# Designing a minibinder against an SgcJ/EcaC family oxidoreductase

The binder covers a mixed surface on an SgcJ/EcaC family oxidoreductase from a Chlamydiia bacterium: one face of a helix, neighbouring strands and several loops, where hydrophobic side chains lie among lysines and arginines. All structures and binding effects here are computed, not measured.

Target sequence: MTKYVRYFVFTFFCFTAADVFALDDEDIMSINQVVAGYVDAWNNYHGEGFSKDFTDDAEFINIFGMVFSGKESIEKRHILIHQTILKDSIFEVLEMNIREAAPGVAVALVHWRVDGFQKPGNNNVKETIYGVFSHTFIKNQGKWEIAHTQNTLKRS

Starting binder, a helical protein of 89 residues: MSEAERARRRRERAGRLINDLGDANFENELMLVIWEGVDNADDPDVEATIRRRVRDVARSFGFSDEDAADIAELAVDMYRILRRVFGRR

Modelled complex:
Amino acid sequence: MTKYVRYFVFTFFCFTAADVFALDDEDIMSINQVVAGYVDAWNNYHGEGFSKDFTDDAEFINIFGMVFSGKESIEKRHILIHQTILKDSIFEVLEMNIREAAPGVAVALVHWRVDGFQKPGNNNVKETIYGVFSHTFIKNQGKWEIAHTQNTLKRS
Amino acid sequence: MSEAERARRRRERAGRLINDLGDANFENELMLVIWEGVDNADDPDVEATIRRRVRDVARSFGFSDEDAADIAELAVDMYRILRRVFGRR
Repeated sequence: MTKYVRYFVFTFFCFTAADVFALDDEDIMSINQVVAGYVDAWNNYHGEGFSKDFTDDAEFINIFGMVFSGKESIEKRHILIHQTILKDSIFEVLEMNIREAAPGVAVALVHWRVDGFQKPGNNNVKETIYGVFSHTFIKNQGKWEIAHTQNTLKRS
Repeated sequence: MSEAERARRRRERAGRLINDLGDANFENELMLVIWEGVDNADDPDVEATIRRRVRDVARSFGFSDEDAADIAELAVDMYRILRRVFGRR
């Protein structure tokens, strides 16, 4: 009994280590679909639906360090910016890196470009800005959702 | 409560005040003040100017003096971030 238990524990370590280091194709597709969803909300729906695949208690930290808690607050903020400095802007994903940090927990870096950032006080001036979302994803019943986001503005 | 924790709570509260108001005209006026600050970043009084103008804007939208002050401090933080990205050296 004891000898067989030790053997199975060793084998279990190898199997579980492989699972921790690798997201399967379905996981990657699900995470990509979440990102594509909020890009679509940005580009085609004026921010409506941006928070669709966030958890109910998600937090979002914007480029100014403002913290928005919950799906409703996150979506309201994104709708508002599409009425103001980001009206008619286009969000583009430049690169995305995904890794599993623990079973059912992934970290994604989404390097983005936004064309059409409006500088108030000069109606004809639009800027391109660059940044990165750092997302913490959690898997709930086979679905990946965003639990936390830090948005960091880059110097161009 | 530490100074750092107090400052963090003020920033969080100011962000909630702005988001709860949800007024595009207020957001545009706020961003105008901040962006004009970035354009005048060499002025040694620029942050004081931002605080004064943001307090005035916030009060004109019905915020109390205390809330307007919290919003003005957040506006200075926003200015410093935008200055780093868009300011000339």

Each step changes the best design so far and is compared with it.

## The target's helix and the strand beside it

Does A24N cost us anything in binding to the target? No, predicted binding holds about level. Ala24, in binder helix 2, only grazes the target's Leu80, Gln83 and Thr84. Asparagine hydrogen-bonds to Gln83 and rests against Thr84, but binder Leu74 loses contact with target Met66. The gain and loss may cancel, and alanine stays.

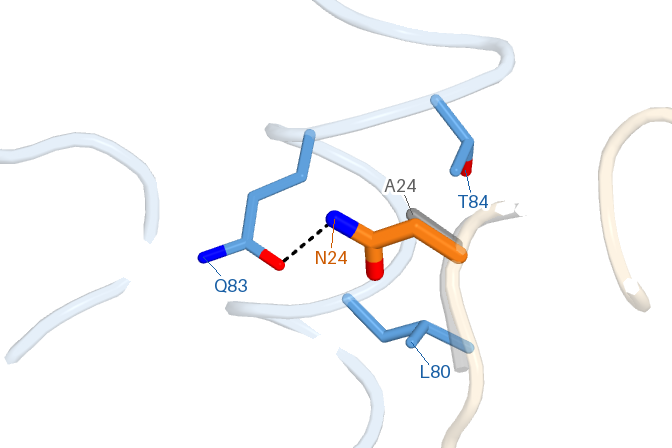
A24N beside target Leu80, Gln83 and Thr84, with the old side chain gray, the new one orange and target residues blue. Throughout, dashed lines are the polar contacts of just the one model drawn; the text follows the consensus of the predictions, so the two can differ.

What does E12Q do to affinity? It raises it, in the prediction. Glu12, in binder helix 1, has no steady partner. Glutamine lies against target Val67 and hydrogen-bonds to the backbone of Gly65 and Val67, while binder Asn19 gains a hydrogen bond to target Arg77. An amide can donate hydrogen bonds where a carboxylate cannot, which plausibly suits this exposed backbone. E12Q is carried forward.

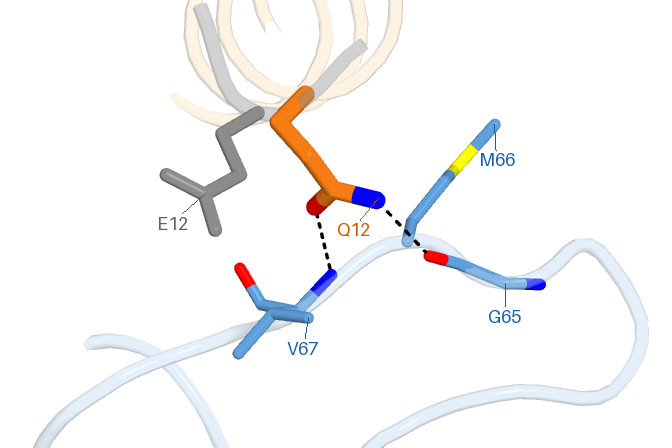
E12Q beside target Gly65, Met66 and Val67.

## Around the target's Phe64 and Arg77

How does the L82W variant bind compared with the best design so far? It is predicted to bind more weakly. Leu82, in binder helix 4, sits against target Phe64, and tryptophan also reaches Ile63, Phe117 and Ile129. The added contacts do not explain the decline, though the large ring may crowd this hydrophobic patch. Leucine stays.

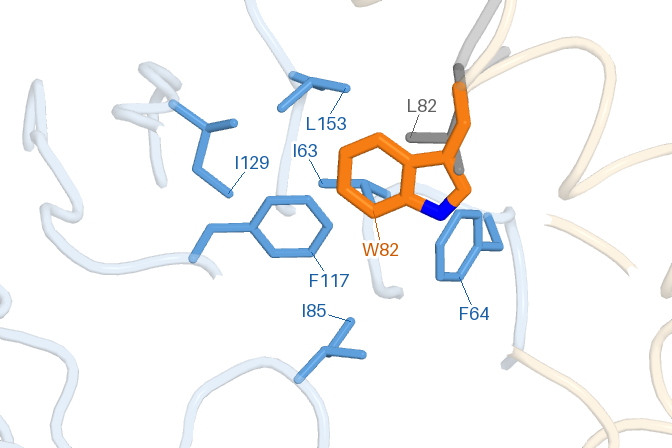
L82W among target Ile63, Phe64, Phe117 and Ile129.

Does E27D cost any binding? Yes, some predicted binding is lost. Glu27, in binder helix 2, forms a salt bridge with target Arg77. Aspartate keeps it and touches Leu80, but binder Asn19 and Asp20 lose hydrogen bonds to target Arg77 and Lys76, and binder Gln12 no longer packs against target Val67. The shorter acid may have to shift its surroundings to reach the arginine. Glutamate stays.

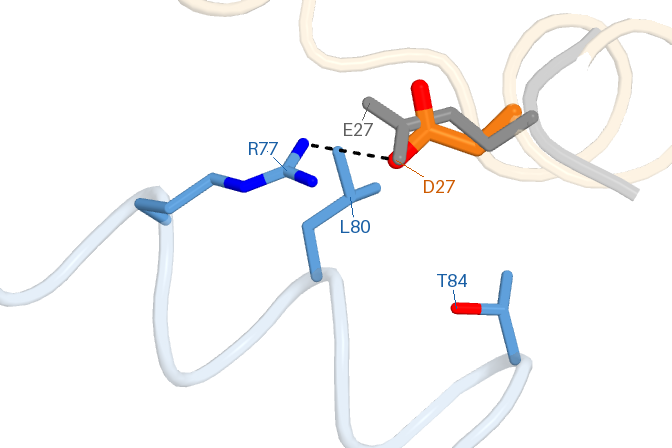
E27D with target Arg77, Leu80 and Thr84.

What does I81V do to affinity? Predicted affinity rises. Both side chains, in binder helix 4, rest against target Phe64, so the contacts offer no explanation. Valine is one carbon smaller and may simply fit more comfortably. I81V is carried forward.

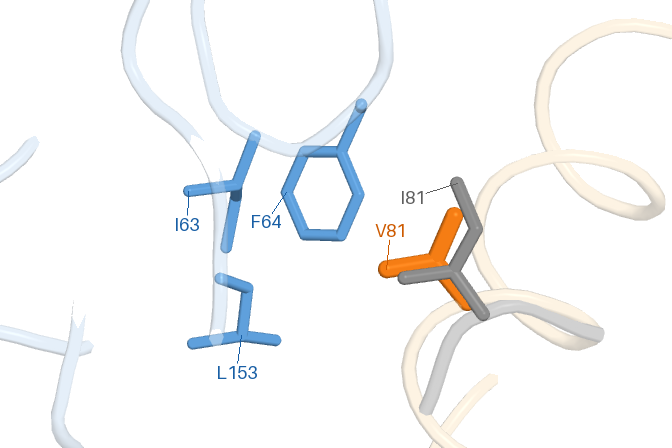
I81V near target Ile63, Phe64 and Leu153.

How does a variant with both D20E and M78E compare? It is modelled to bind far more weakly. Binder position 20, in helix 1, keeps its backbone hydrogen bond to target Lys76, and position 78, in helix 4, still meets target Phe64. However, the Asn19 bond to target Arg77 disappears, binder Leu82 leaves target Phe117, and binder Arg89 approaches the like-charged target Lys119. Putting a charge against an aromatic ring in place of methionine is a likely penalty, although the two changes are not separated. Neither is kept.

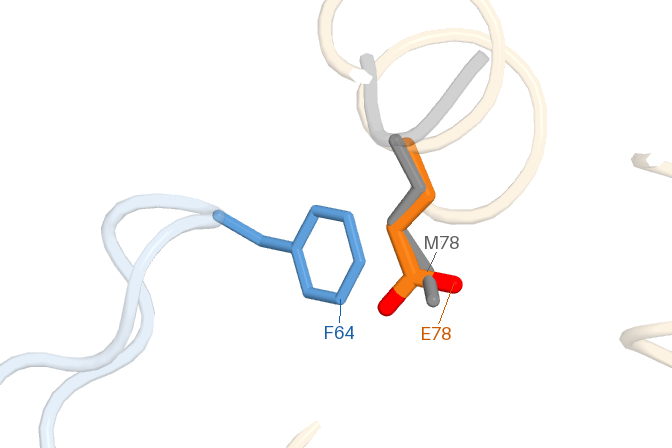
M78E beside target Phe64.

Does E27D cost anything now that the binder carries Val81? Yes, binding is again predicted to weaken. Aspartate still pairs with target Arg77 and touches Leu80, and binder Asn19 again loses its bond to that arginine. The repeat suggests that the acid's length matters as well as its charge, and Glu27 remains.

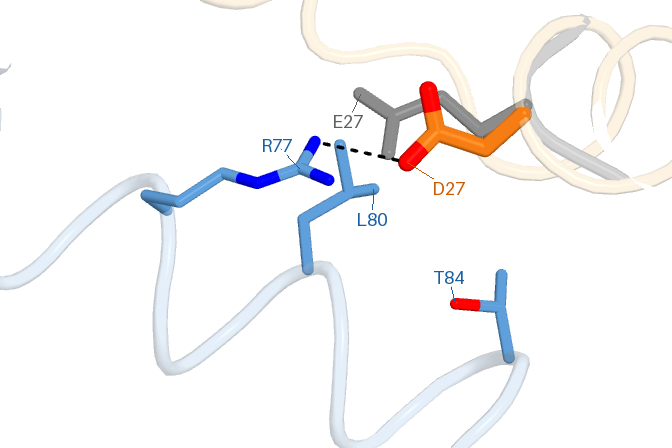
E27D with target Arg77, Leu80 and Thr84, in the binder carrying Val81.

## Where binder helix 1 meets the target's helix

What do N19D and R89A together do to affinity? They reduce it sharply in the prediction. Binder Asn19 hydrogen-bonds to target Ser73, Lys76 and Arg77 and leans on Phe68, whereas aspartate retains only the Phe68 contact. Binder Asp20 also lets go of target Lys76, and binder Leu82 of target Phe117. Position 89, at the binder's tail, has no steady partner as arginine or alanine, so suspicion falls on the loss of the amide at 19. Both changes are dropped.

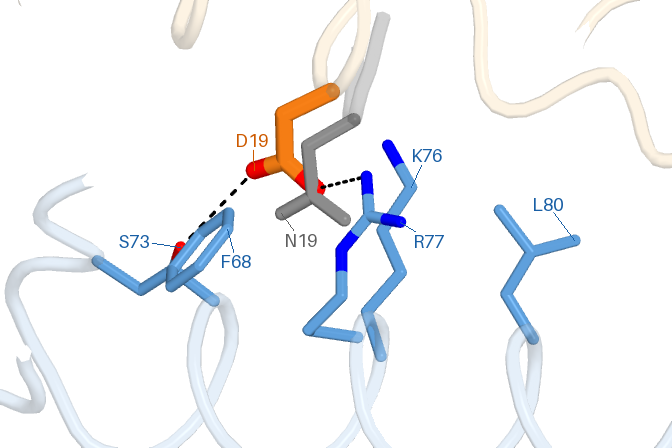
N19D among target Phe68, Ser73, Lys76 and Arg77.

How does the variant with I18Q and N19D bind? Far more weakly than the best design so far, according to the model. Binder position 18 barely reaches the target as either residue. Asp19 holds just a hydrogen bond to target Ser73, and the bond from binder Asp20 to target Lys76 is again lost. New contacts from binder Glu27 to target Thr84 and binder Met78 to target Met66 do not compensate. N19D is never tested alone, but both pairs suggest that this site needs a hydrogen-bond donor despite the positive charges nearby. Neither change is kept.

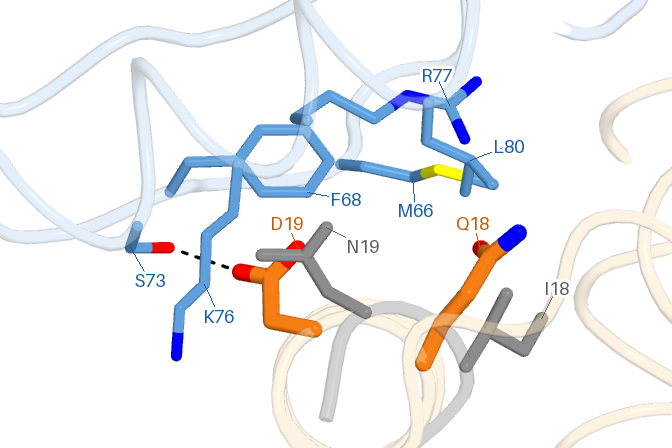
I18Q and N19D near target Met66, Phe68, Ser73, Lys76 and Arg77.

## Across the target's helix, strands and loops

Do A24P and V85Y cost us any binding? No, together they give a predicted gain. Proline, early in binder helix 2 where its ring is more easily tolerated, settles against target Leu80 and Gln83, which alanine only brushed. In binder helix 4, Val85 touches only target Leu153. Tyrosine extends to Ile129, Lys154 and Arg155 as well, and hydrogen-bonds to the backbone of Tyr130 and Lys154. Binder Glu27 gains contact with target Thr84, though Asn19 loses its bond to target Arg77. Either change could account for the gain, and both are carried forward.

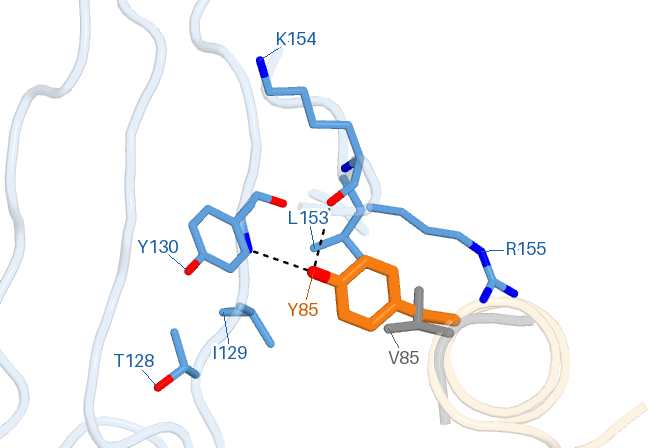
V85Y among target Ile129, Tyr130, Leu153, Lys154 and Arg155.

What do D20E and M78E do to affinity in this new setting? Predicted affinity falls, though less steeply than before. Glu20 keeps the backbone bond to target Lys76, and Glu78 again lies against target Phe64. Binder Gln12 gains contact with target Met66, while binder Arg88 nears the like-charged target Arg155. A charge on the hydrophobic patch remains the likelier cause, and the pair is set aside.

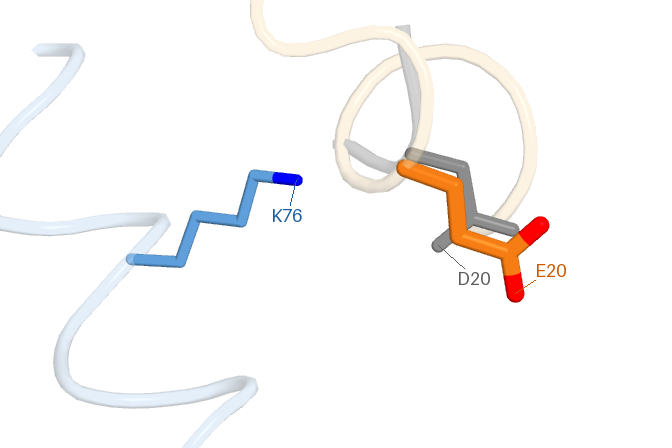
D20E beside target Lys76.

How does the L32I variant compare? It is expected to bind about as well as the best design so far. Either isomer, in binder helix 2, rests on target Pro120, so this loop seems indifferent to the branching. Leucine stays.

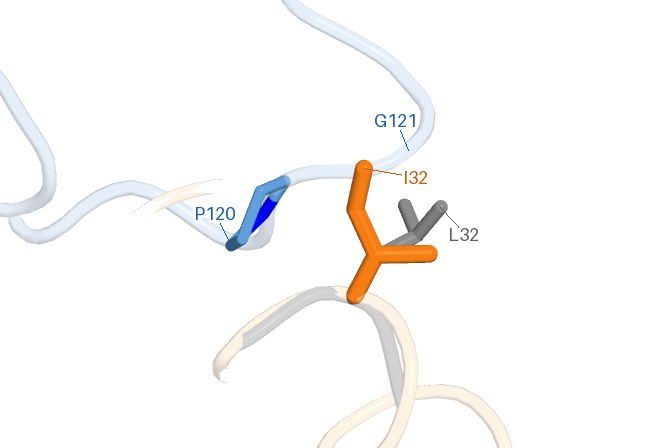
L32I beside target Pro120 and Gly121.

Does I71M cost anything? No, computed binding is essentially unchanged. Position 71, in binder helix 4, makes no steady target contact with either side chain, which probably explains the lack of effect. Isoleucine stays.

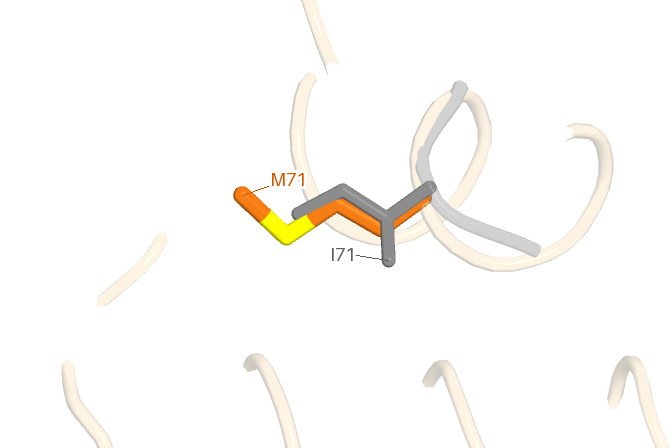
I71M, with no target residue close enough to be drawn.

What do W35Q and Y85L do to affinity? They are predicted to reduce it. Trp35, in binder helix 2, covers target Phe117 and Lys119, while glutamine reaches only the lysine. Leu85 touches just target Leu153, giving up tyrosine's wider packing and both its backbone hydrogen bonds. Binder Pro24 also slips off target Leu80. Losing either aromatic ring could be responsible, and both rings stay.

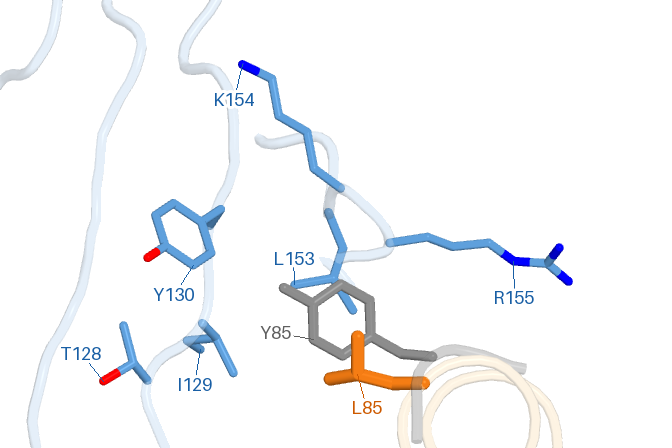
Y85L among target Ile129, Tyr130, Leu153, Lys154 and Arg155.

How does the M31L variant bind? Much as the best design so far does, in the prediction. Methionine and leucine, in binder helix 2, both contact target Ile85 and Pro120, suggesting that a medium hydrophobic side chain is enough. Methionine stays.

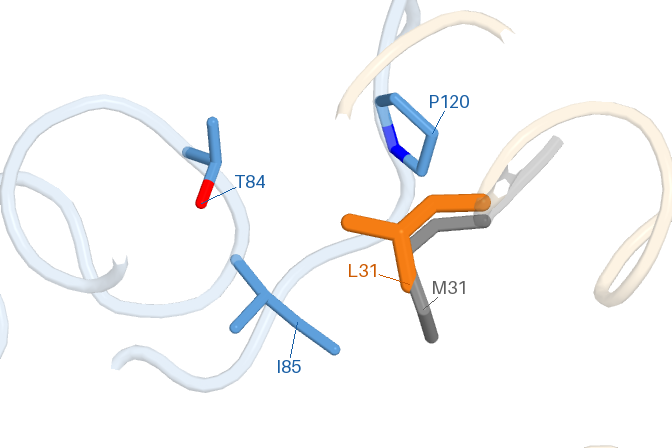
M31L near target Thr84, Ile85 and Pro120.

## The whole interface

The best design overall carries E12Q, A24P, I81V and V85Y. It is predicted to bind far better than the starting binder, with a confidently modelled interface.

Final sequence: MSEAERARRRRQRAGRLINDLGDPNFENELMLVIWEGVDNADDPDVEATIRRRVRDVARSFGFSDEDAADIAELAVDMYRVLRRYFGRR

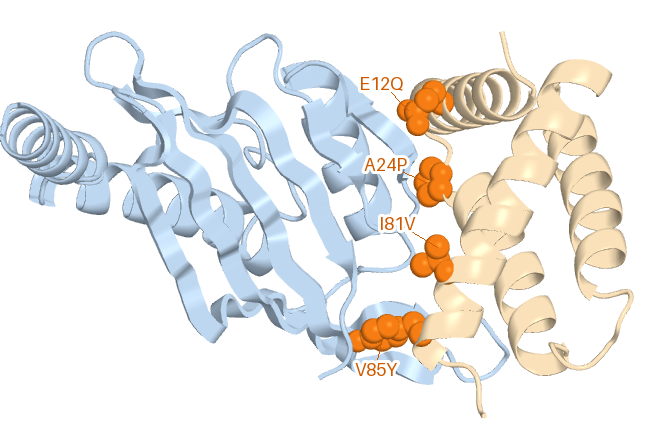
The final complex, with the target pale blue, the binder pale orange and side chains that differ from the start as orange spheres.

Along the target's helix and adjacent strand, the predictions favor amides at binder positions 12 and 19, bonding to the Val67 backbone and Ser73, and glutamate at 27 to reach Arg77. On target Phe64 they favor modest hydrophobic side chains: binder Met78, Val81 and Leu82. Binder positions 31 and 32 accept similar hydrophobic substitutes against target Pro120. Designs also fare better with Pro24 against target Leu80, Trp35 over target Phe117 and Tyr85 bonding to the backbone near target Lys154, although these are only tested in pairs.

The predictions argue against tryptophan at binder position 82 and aspartate at 27 and, from paired changes, against acids at 19 and 78.